The target is the CRISPR-associated endoribonuclease Cas2 from Actinomycetota.

Target sequence: MDLLVAYDVATRDREGERRLAEVAAVCERYGVRVQYSVFECRLTATAAESLVVELEATILPSDDSVLIYRFPGDLRTSRQALGRRRGSGPAGPWIV

Starting nanobody, numbered sequentially: QVQLVESGGGLVQAGGSLRLSCAASGRDSSVSSMGWFRQAQGKEREFVATIRLSDDGAYYTNSVKGRFTISRDDATNTVYLQMNSLKPEDTAIYYCAARVLDPLEIRIGAEGYDYWGQGTQVTVSS

Predicted starting complex, target first:
């Protein structure tokens, strides 16, 4: 299944900075970073459950937010990219 | 349908230990994981620990890592939370919960759990 994971971790103190780093580390094991706090993932149902439980174990629900969007097909057919791409992704401009 | 019944709560001195049990009765073969949440007075319900039923993979919130251990006994359909080195801040109502993973609808946090127990009070005195 194709997922988009977007998070917003409160970084008001050192504990929040640590949680931000941990959320990012979890997401990096499951997907590709496409923005500072946004990951694209292609996972089996079992791996998606693992991602969810790891994020549950990491966030502080009173302070942090995680959104997970599931796509019915290949998420790349639902994505339009403009401007600079993050990471070491494909070269060249993206106009759809 | 699954019914969840917690037991093992009580009053304990700081530094002490308790073992919570969650007996599951009834049947839903689509349950994928079981876990524990807790709610202190005046706070939102928060995740404590979960165990994945397919491989016993265990996950913990950071504040309990190294102190709490989740396990299960498949023969008795029971999930346990061993709580060691208890602190006053662990005082809460502890709820057992079960998740049915729906590949069409992925939810995080308490909203992702389909069955809930009534809760058991844990009080840690200083």

Nothing here is measured: all structures and all effects on binding are computed predictions.

## Candidate 1

Val31 to Ile in CDR1, with Pro103 to Leu and Ile108 to Ser in CDR3, lowers predicted affinity. The candidate has no reliable pose. In the starting design, Val31 makes no stable contact, Pro103 forms a backbone hydrogen bond to target Arg70, and Ile108 rests against target Leu55, Glu56 and Val66. A small, polar serine probably suits that largely hydrophobic patch poorly.

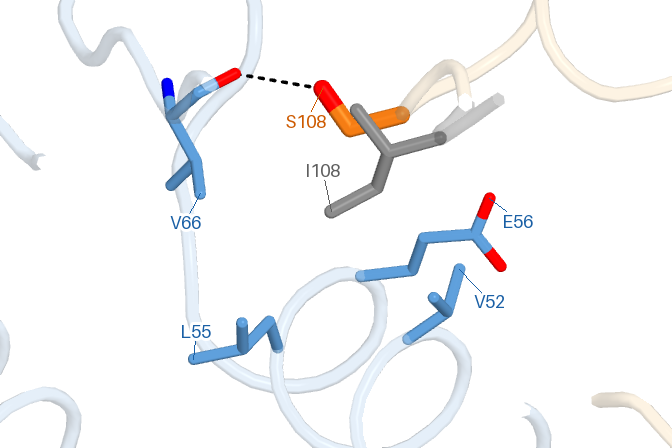
Ile108 to Ser near target Val52, Leu55, Glu56 and Val66, with the old side chain gray, the new one orange and target residues blue. Each close-up shows one of several predicted models, with close polar atoms joined by dashes; the discussion ignores those that don't recur across predictions.

## Candidate 2

Glu105 to Val in CDR3 leaves predicted binding essentially unchanged. The glutamate has no lasting partner, and valine only grazes target Met1. The binder's Pro103 loses its hydrogen bond and Ile108 leaves target Leu55 and Val66, at no evident cost. The starting design remains the incumbent.

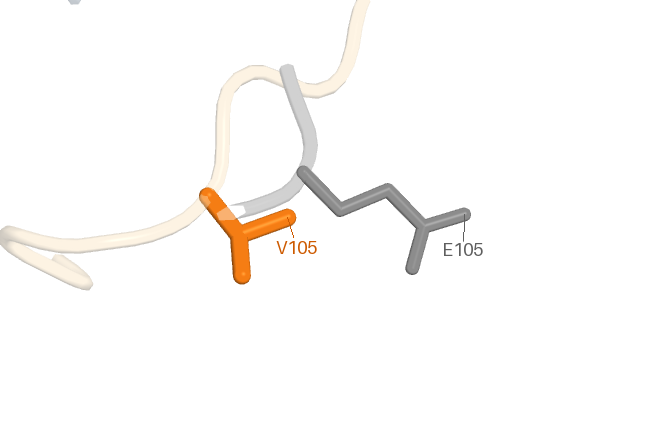
Glu105 to Val, with no target residue near enough to draw.

## Candidate 3

The calculation disfavors Leu101 to Met, Arg107 to Tyr and Ile108 to Arg, all in CDR3. No convincing pose emerges. In the incumbent, Leu101 lies against target Ala45 and Glu49, while Arg107 hardly reaches the target. Placing a long, charged arginine in the hydrophobic site of Ile108 is a plausible cause.

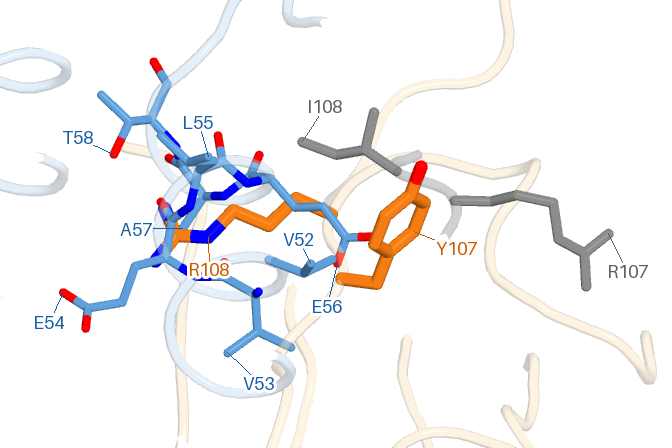
Ile108 to Arg and Arg107 to Tyr, overlaid on the incumbent's pose beside target Val52, Leu55 and Glu56.

## Candidate 4

With Ser33 to Asp alone, in CDR1, predicted binding is reduced. The serine hydrogen-bonds to target Glu49, and the mutant cannot be placed with confidence. In the incumbent's arrangement, aspartate would put one negative charge near another, so repulsion is likely in this setting.

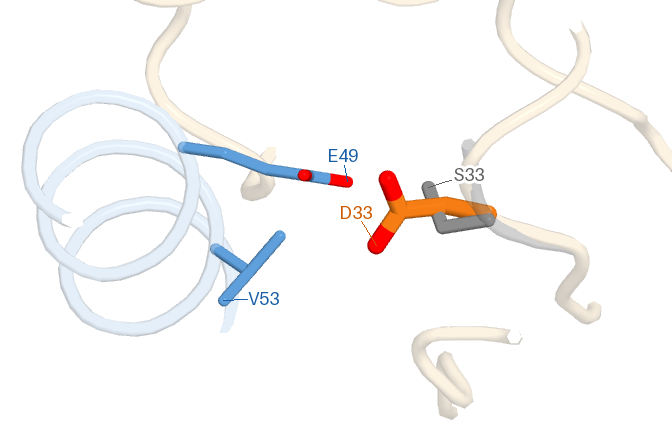
Ser33 to Asp, overlaid on the incumbent's pose beside target Glu49 and Val53.

## Candidate 5

Arg52 to Lys in CDR2, with Ile106 to Glu and Gly109 to Ser in CDR3, is disfavored by the calculation. The pose becomes uncertain. Originally, Arg52 hydrogen-bonds to target Ser50, Ile106 contacts target Met1 and Leu3, and the Gly109 backbone bonds to target Glu56. Glutamate may be a poor match for those nonpolar neighbors, and serine may crowd the space around the glycine.

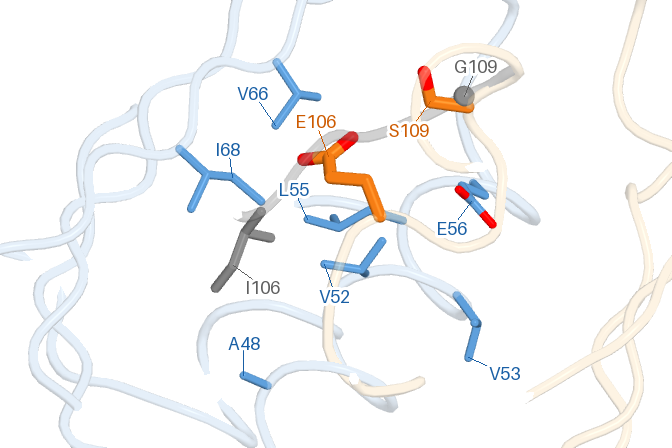
Ile106 to Glu and Gly109 to Ser, overlaid on the incumbent's pose near target Val52, Glu56 and Ile68.

## Candidate 6

Predicted affinity is lower for Thr50 to Lys in CDR2, combined with Leu101 to Met and Ile106 to Val in CDR3. No dependable pose is found. Thr50 normally sits against target Val53, where a long, charged lysine may fit badly. The other mutations stay hydrophobic but reshape side chains that already touch the target.

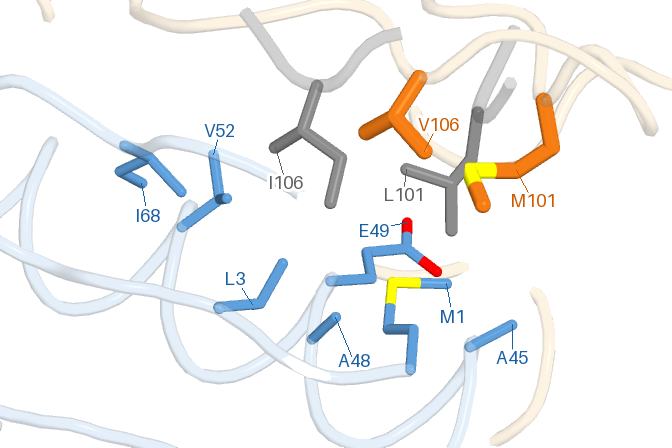
Ile106 to Val and Leu101 to Met, overlaid on the incumbent's pose near target Met1, Leu3, Ala45 and Glu49.

## Candidate 7

Arg52 to Ser and Tyr59 to Phe in CDR2, plus Tyr113 to Trp in CDR3, reduce predicted binding. The binding mode is left unresolved. These mutations remove the arginine that bonds to target Ser50, alter the ring lying on target Val53 and Glu54, and replace the tyrosine that hydrogen-bonds to target Glu56. Their effects cannot be separated.

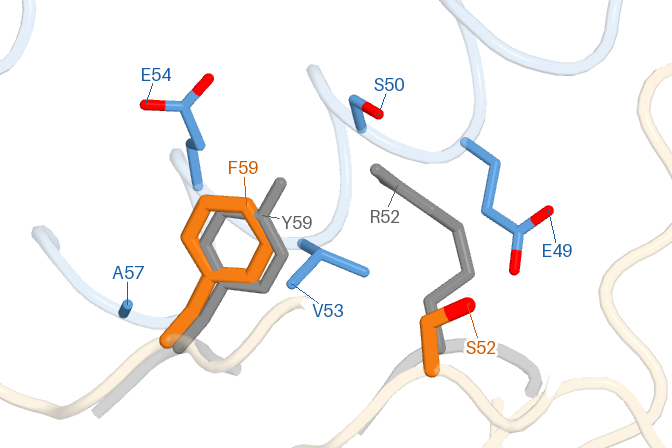
Tyr59 to Phe and Arg52 to Ser near target Ser50, Val53 and Glu54.

## Candidate 8

The CDR3 mutations Pro103 to Tyr, Ile106 to Tyr and Tyr113 to Lys are disfavored by the calculation. This candidate also lacks a trustworthy pose. Lysine could in principle pair with target Glu56, but losing proline's rigidity and forcing a bulky ring toward target Met1 and Leu3 may outweigh that.

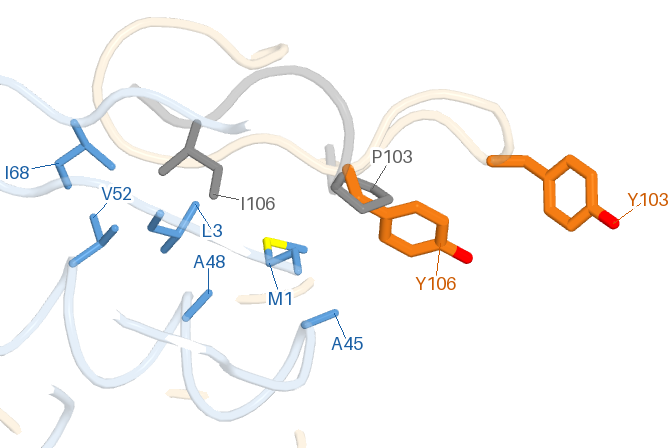
Ile106 to Tyr and Pro103 to Tyr, overlaid on the incumbent's pose near target Met1, Leu3 and Ile68.

## Candidate 9

Ser32 to Asn in CDR1, Arg52 to Leu in CDR2 and Glu105 to Val in CDR3 improve predicted binding. Asn32 keeps the hydrogen bond to target Glu49. Leu52 trades arginine's bond to target Ser50 for packing against Glu49 and Ser50 on the same helix. The binder's Ile106 gains target Ile68, while Pro103 loses its bond to target Arg70.

Val105 has no steady contact and was neutral alone, which suggests that the other mutations contribute. All three pass into the new incumbent.

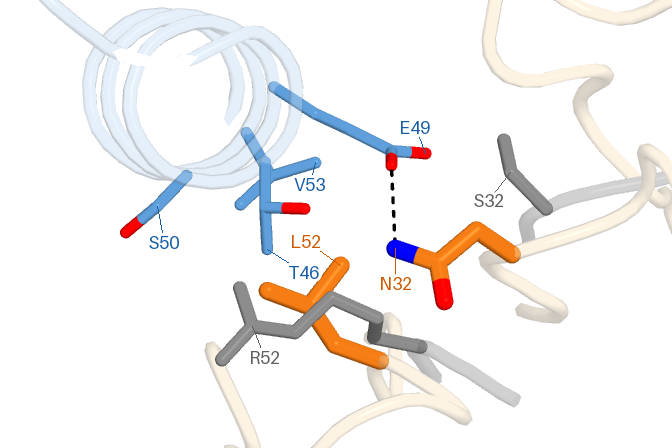
Arg52 to Leu and Ser32 to Asn near target Glu49, Ser50 and Val53.

## Candidate 10

Predicted affinity falls with Arg107 to Asp, Ile108 to Val and Tyr113 to Leu, all in CDR3. The pose shifts, bringing Asp107 against target Leu67 and giving Val108 a backbone hydrogen bond with target Val66. However, Leu113 cannot reproduce tyrosine's hydrogen bond to target Glu56. The binder's Asn32 and Ser33 also lose their bonds to target Glu49, although its Ser54 gains one. The losses apparently outweigh the gains.

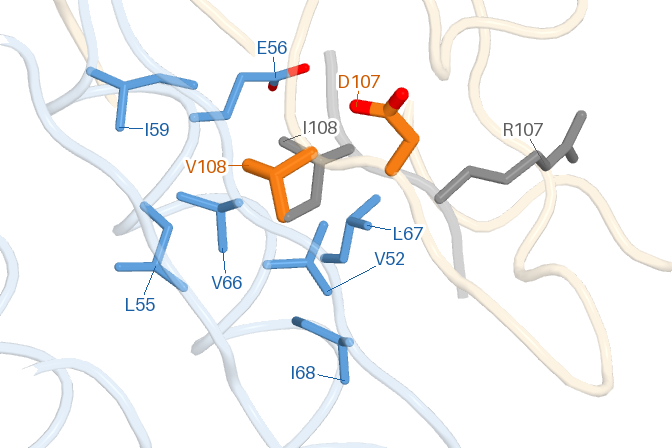
Ile108 to Val and Arg107 to Asp near target Leu55, Val66, Leu67 and Ile68.

## Candidate 11

Pro103 to Leu, Ile106 to Val and Ile108 to Ser in CDR3 are strongly disfavored by the calculation. No credible pose remains. Pro103 only brushes the target in the incumbent, but Ile106 covers target Met1, Leu3 and Ile68, and Ile108 covers target Val52, Val66 and Ile68. Shrinking both isoleucines probably undermines this hydrophobic cluster.

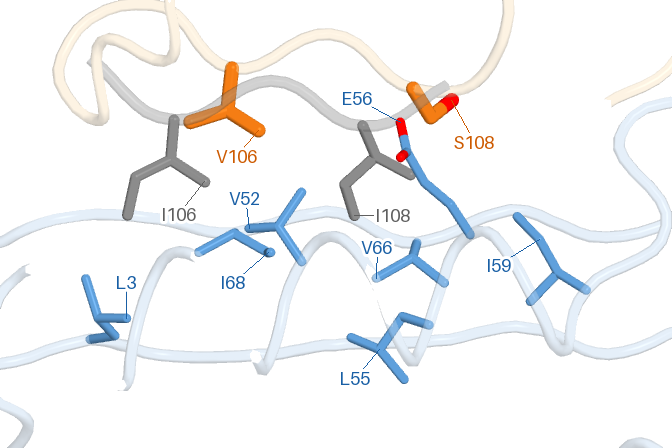
Ile106 to Val and Ile108 to Ser near target Leu3, Val52, Val66 and Ile68.

## Candidate 12

Predicted affinity is higher with Val31 to Ile and Ser33 to Asp in CDR1, plus Leu104 to Phe in CDR3. The pose shifts, and this candidate becomes the incumbent. Ile31, like the valine, has no steady partner. Position 104 keeps a backbone hydrogen bond to target Arg70, now joining backbone to backbone.

Asp33 gives up serine's bond to target Glu49 and rests on target Val53. The binder's Asn32 also loses its bond to Glu49, while Ser54 gains one. Aspartate was disfavored alone in the starting design, so its acceptance here probably depends on the changed surroundings.

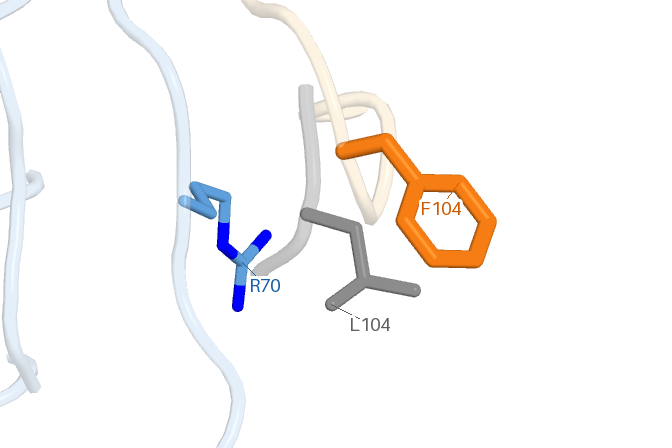
Leu104 to Phe beside target Arg70, with the earlier binder overlaid on the new pose.

## Candidate 13

Ile108 to Thr in CDR3 sharply reduces predicted binding. The mutant has no reliable pose. In the incumbent, isoleucine nestles among target Val52, Leu55, Glu56, Ile59, Val66 and Ile68, and its backbone pairs with Val66. Threonine is similarly branched but smaller and polar, so this isolated mutation suggests that the site needs hydrophobic bulk.

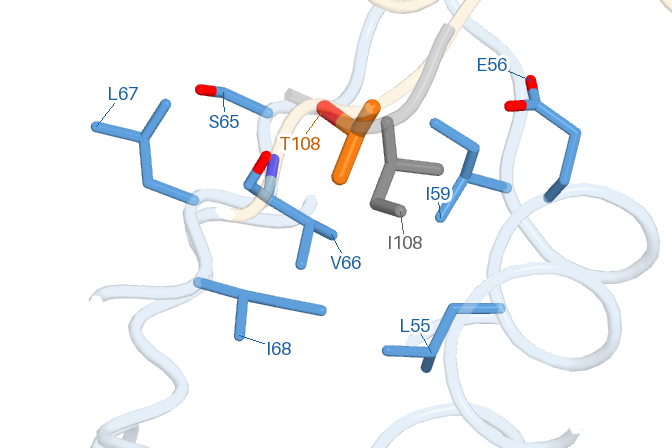
Ile108 to Thr, overlaid on the incumbent's pose near target Leu55, Ile59, Val66 and Ile68.

## Candidate 14

Asn32 to Gly in CDR1, with Leu101 to Met and Ile106 to Val in CDR3, gives much lower predicted affinity. Glycine loses asparagine's contact with target Glu49, while Met101 keeps target Val52 and adds Glu49. Ile106 packs against target Val52, Ile68 and Arg70 and pairs with the Ile68 backbone, whereas Val106 only skims Val52. That loss is a likely contributor.

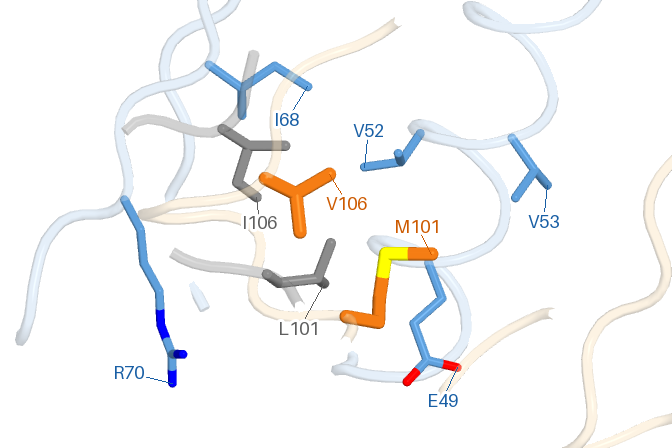
Ile106 to Val and Leu101 to Met near target Glu49, Val52, Ile68 and Arg70.

## Candidate 15

Ala110 to Pro in CDR3 is favored by the calculation. Alanine scarcely touches target Glu56, whereas proline packs against Pro61 in a target loop. Its ring adds nonpolar contact and may also steady CDR3. The mutation joins the incumbent.

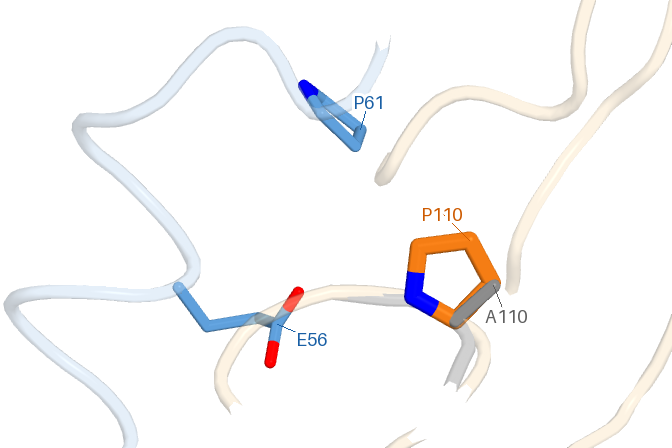
Ala110 to Pro near target Glu56 and Pro61.

## Candidate 16

Predicted binding is greatly reduced by Asn32 to Ser and Met34 to Val in CDR1, together with Phe104 to Leu in CDR3. Ser32 still touches target Glu49, and position 34 has no steady contact either way. Leu104, however, loses the backbone pairing with target Arg70. The binder's Asp102 and Ile106 also release Arg70, and its Arg107 leaves target Leu67. CDR3 seems to loosen from the target strand, though leucine bonded to Arg70 in an earlier design and may not be solely responsible.

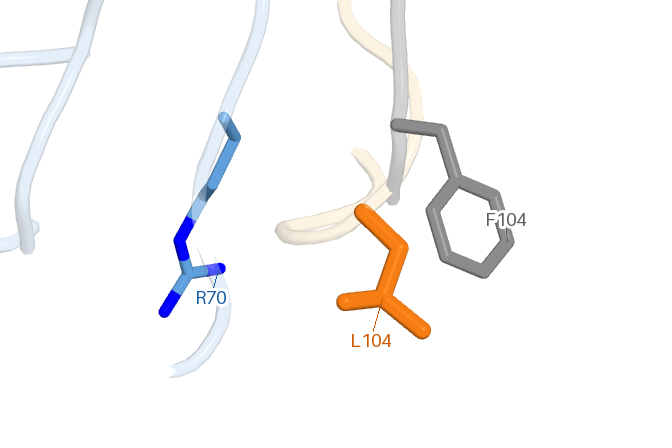
Phe104 to Leu beside target Arg70.

## What the predictions favor

Candidate 15 is the best design overall, with a confidently modelled interface and far higher predicted affinity than the start. It carries Val31 to Ile, Ser32 to Asn, Ser33 to Asp, Arg52 to Leu, Leu104 to Phe, Glu105 to Val and Ala110 to Pro.

Final sequence: QVQLVESGGGLVQAGGSLRLSCAASGRDSSINDMGWFRQAQGKEREFVATILLSDDGAYYTNSVKGRFTISRDDATNTVYLQMNSLKPEDTAIYYCAARVLDPFVIRIGPEGYDYWGQGTQVTVSS

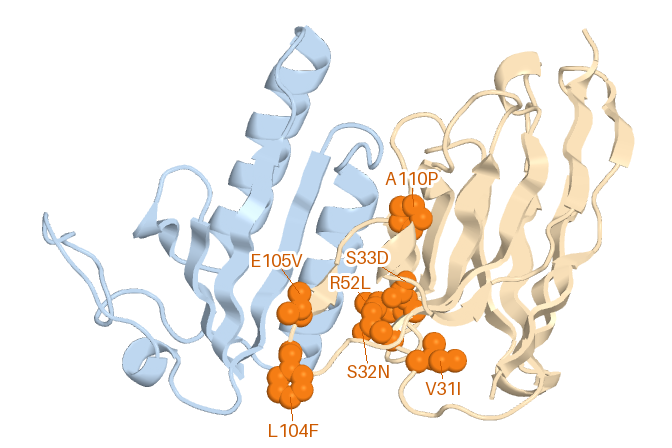
The final complex, with the target pale blue, the binder pale orange and the side chains that differ from the start as orange spheres.

The predictions favor a CDR3 that runs along the target strand from Val66 to Arg70, pairing with it through the backbones of Phe104, Ile106 and Ile108. The isoleucines supply hydrophobic bulk between that strand and the neighboring helix, and Pro110 extends the contact to target Pro61.

On the helix, the binder's Thr50, Leu52 and Tyr59 cover target Val53. Target Glu56 takes a salt bridge from Arg99 and a backbone hydrogen bond from Gly109, while target Glu49 bonds to the hydroxyl of Ser54.

Above all, the predictions argue against a smaller or polar residue at binder position 108. Replacing Ile106 or Tyr113 is also disfavored, though only tested in combinations, and aspartate at position 33 is best avoided while that position bonds to target Glu49.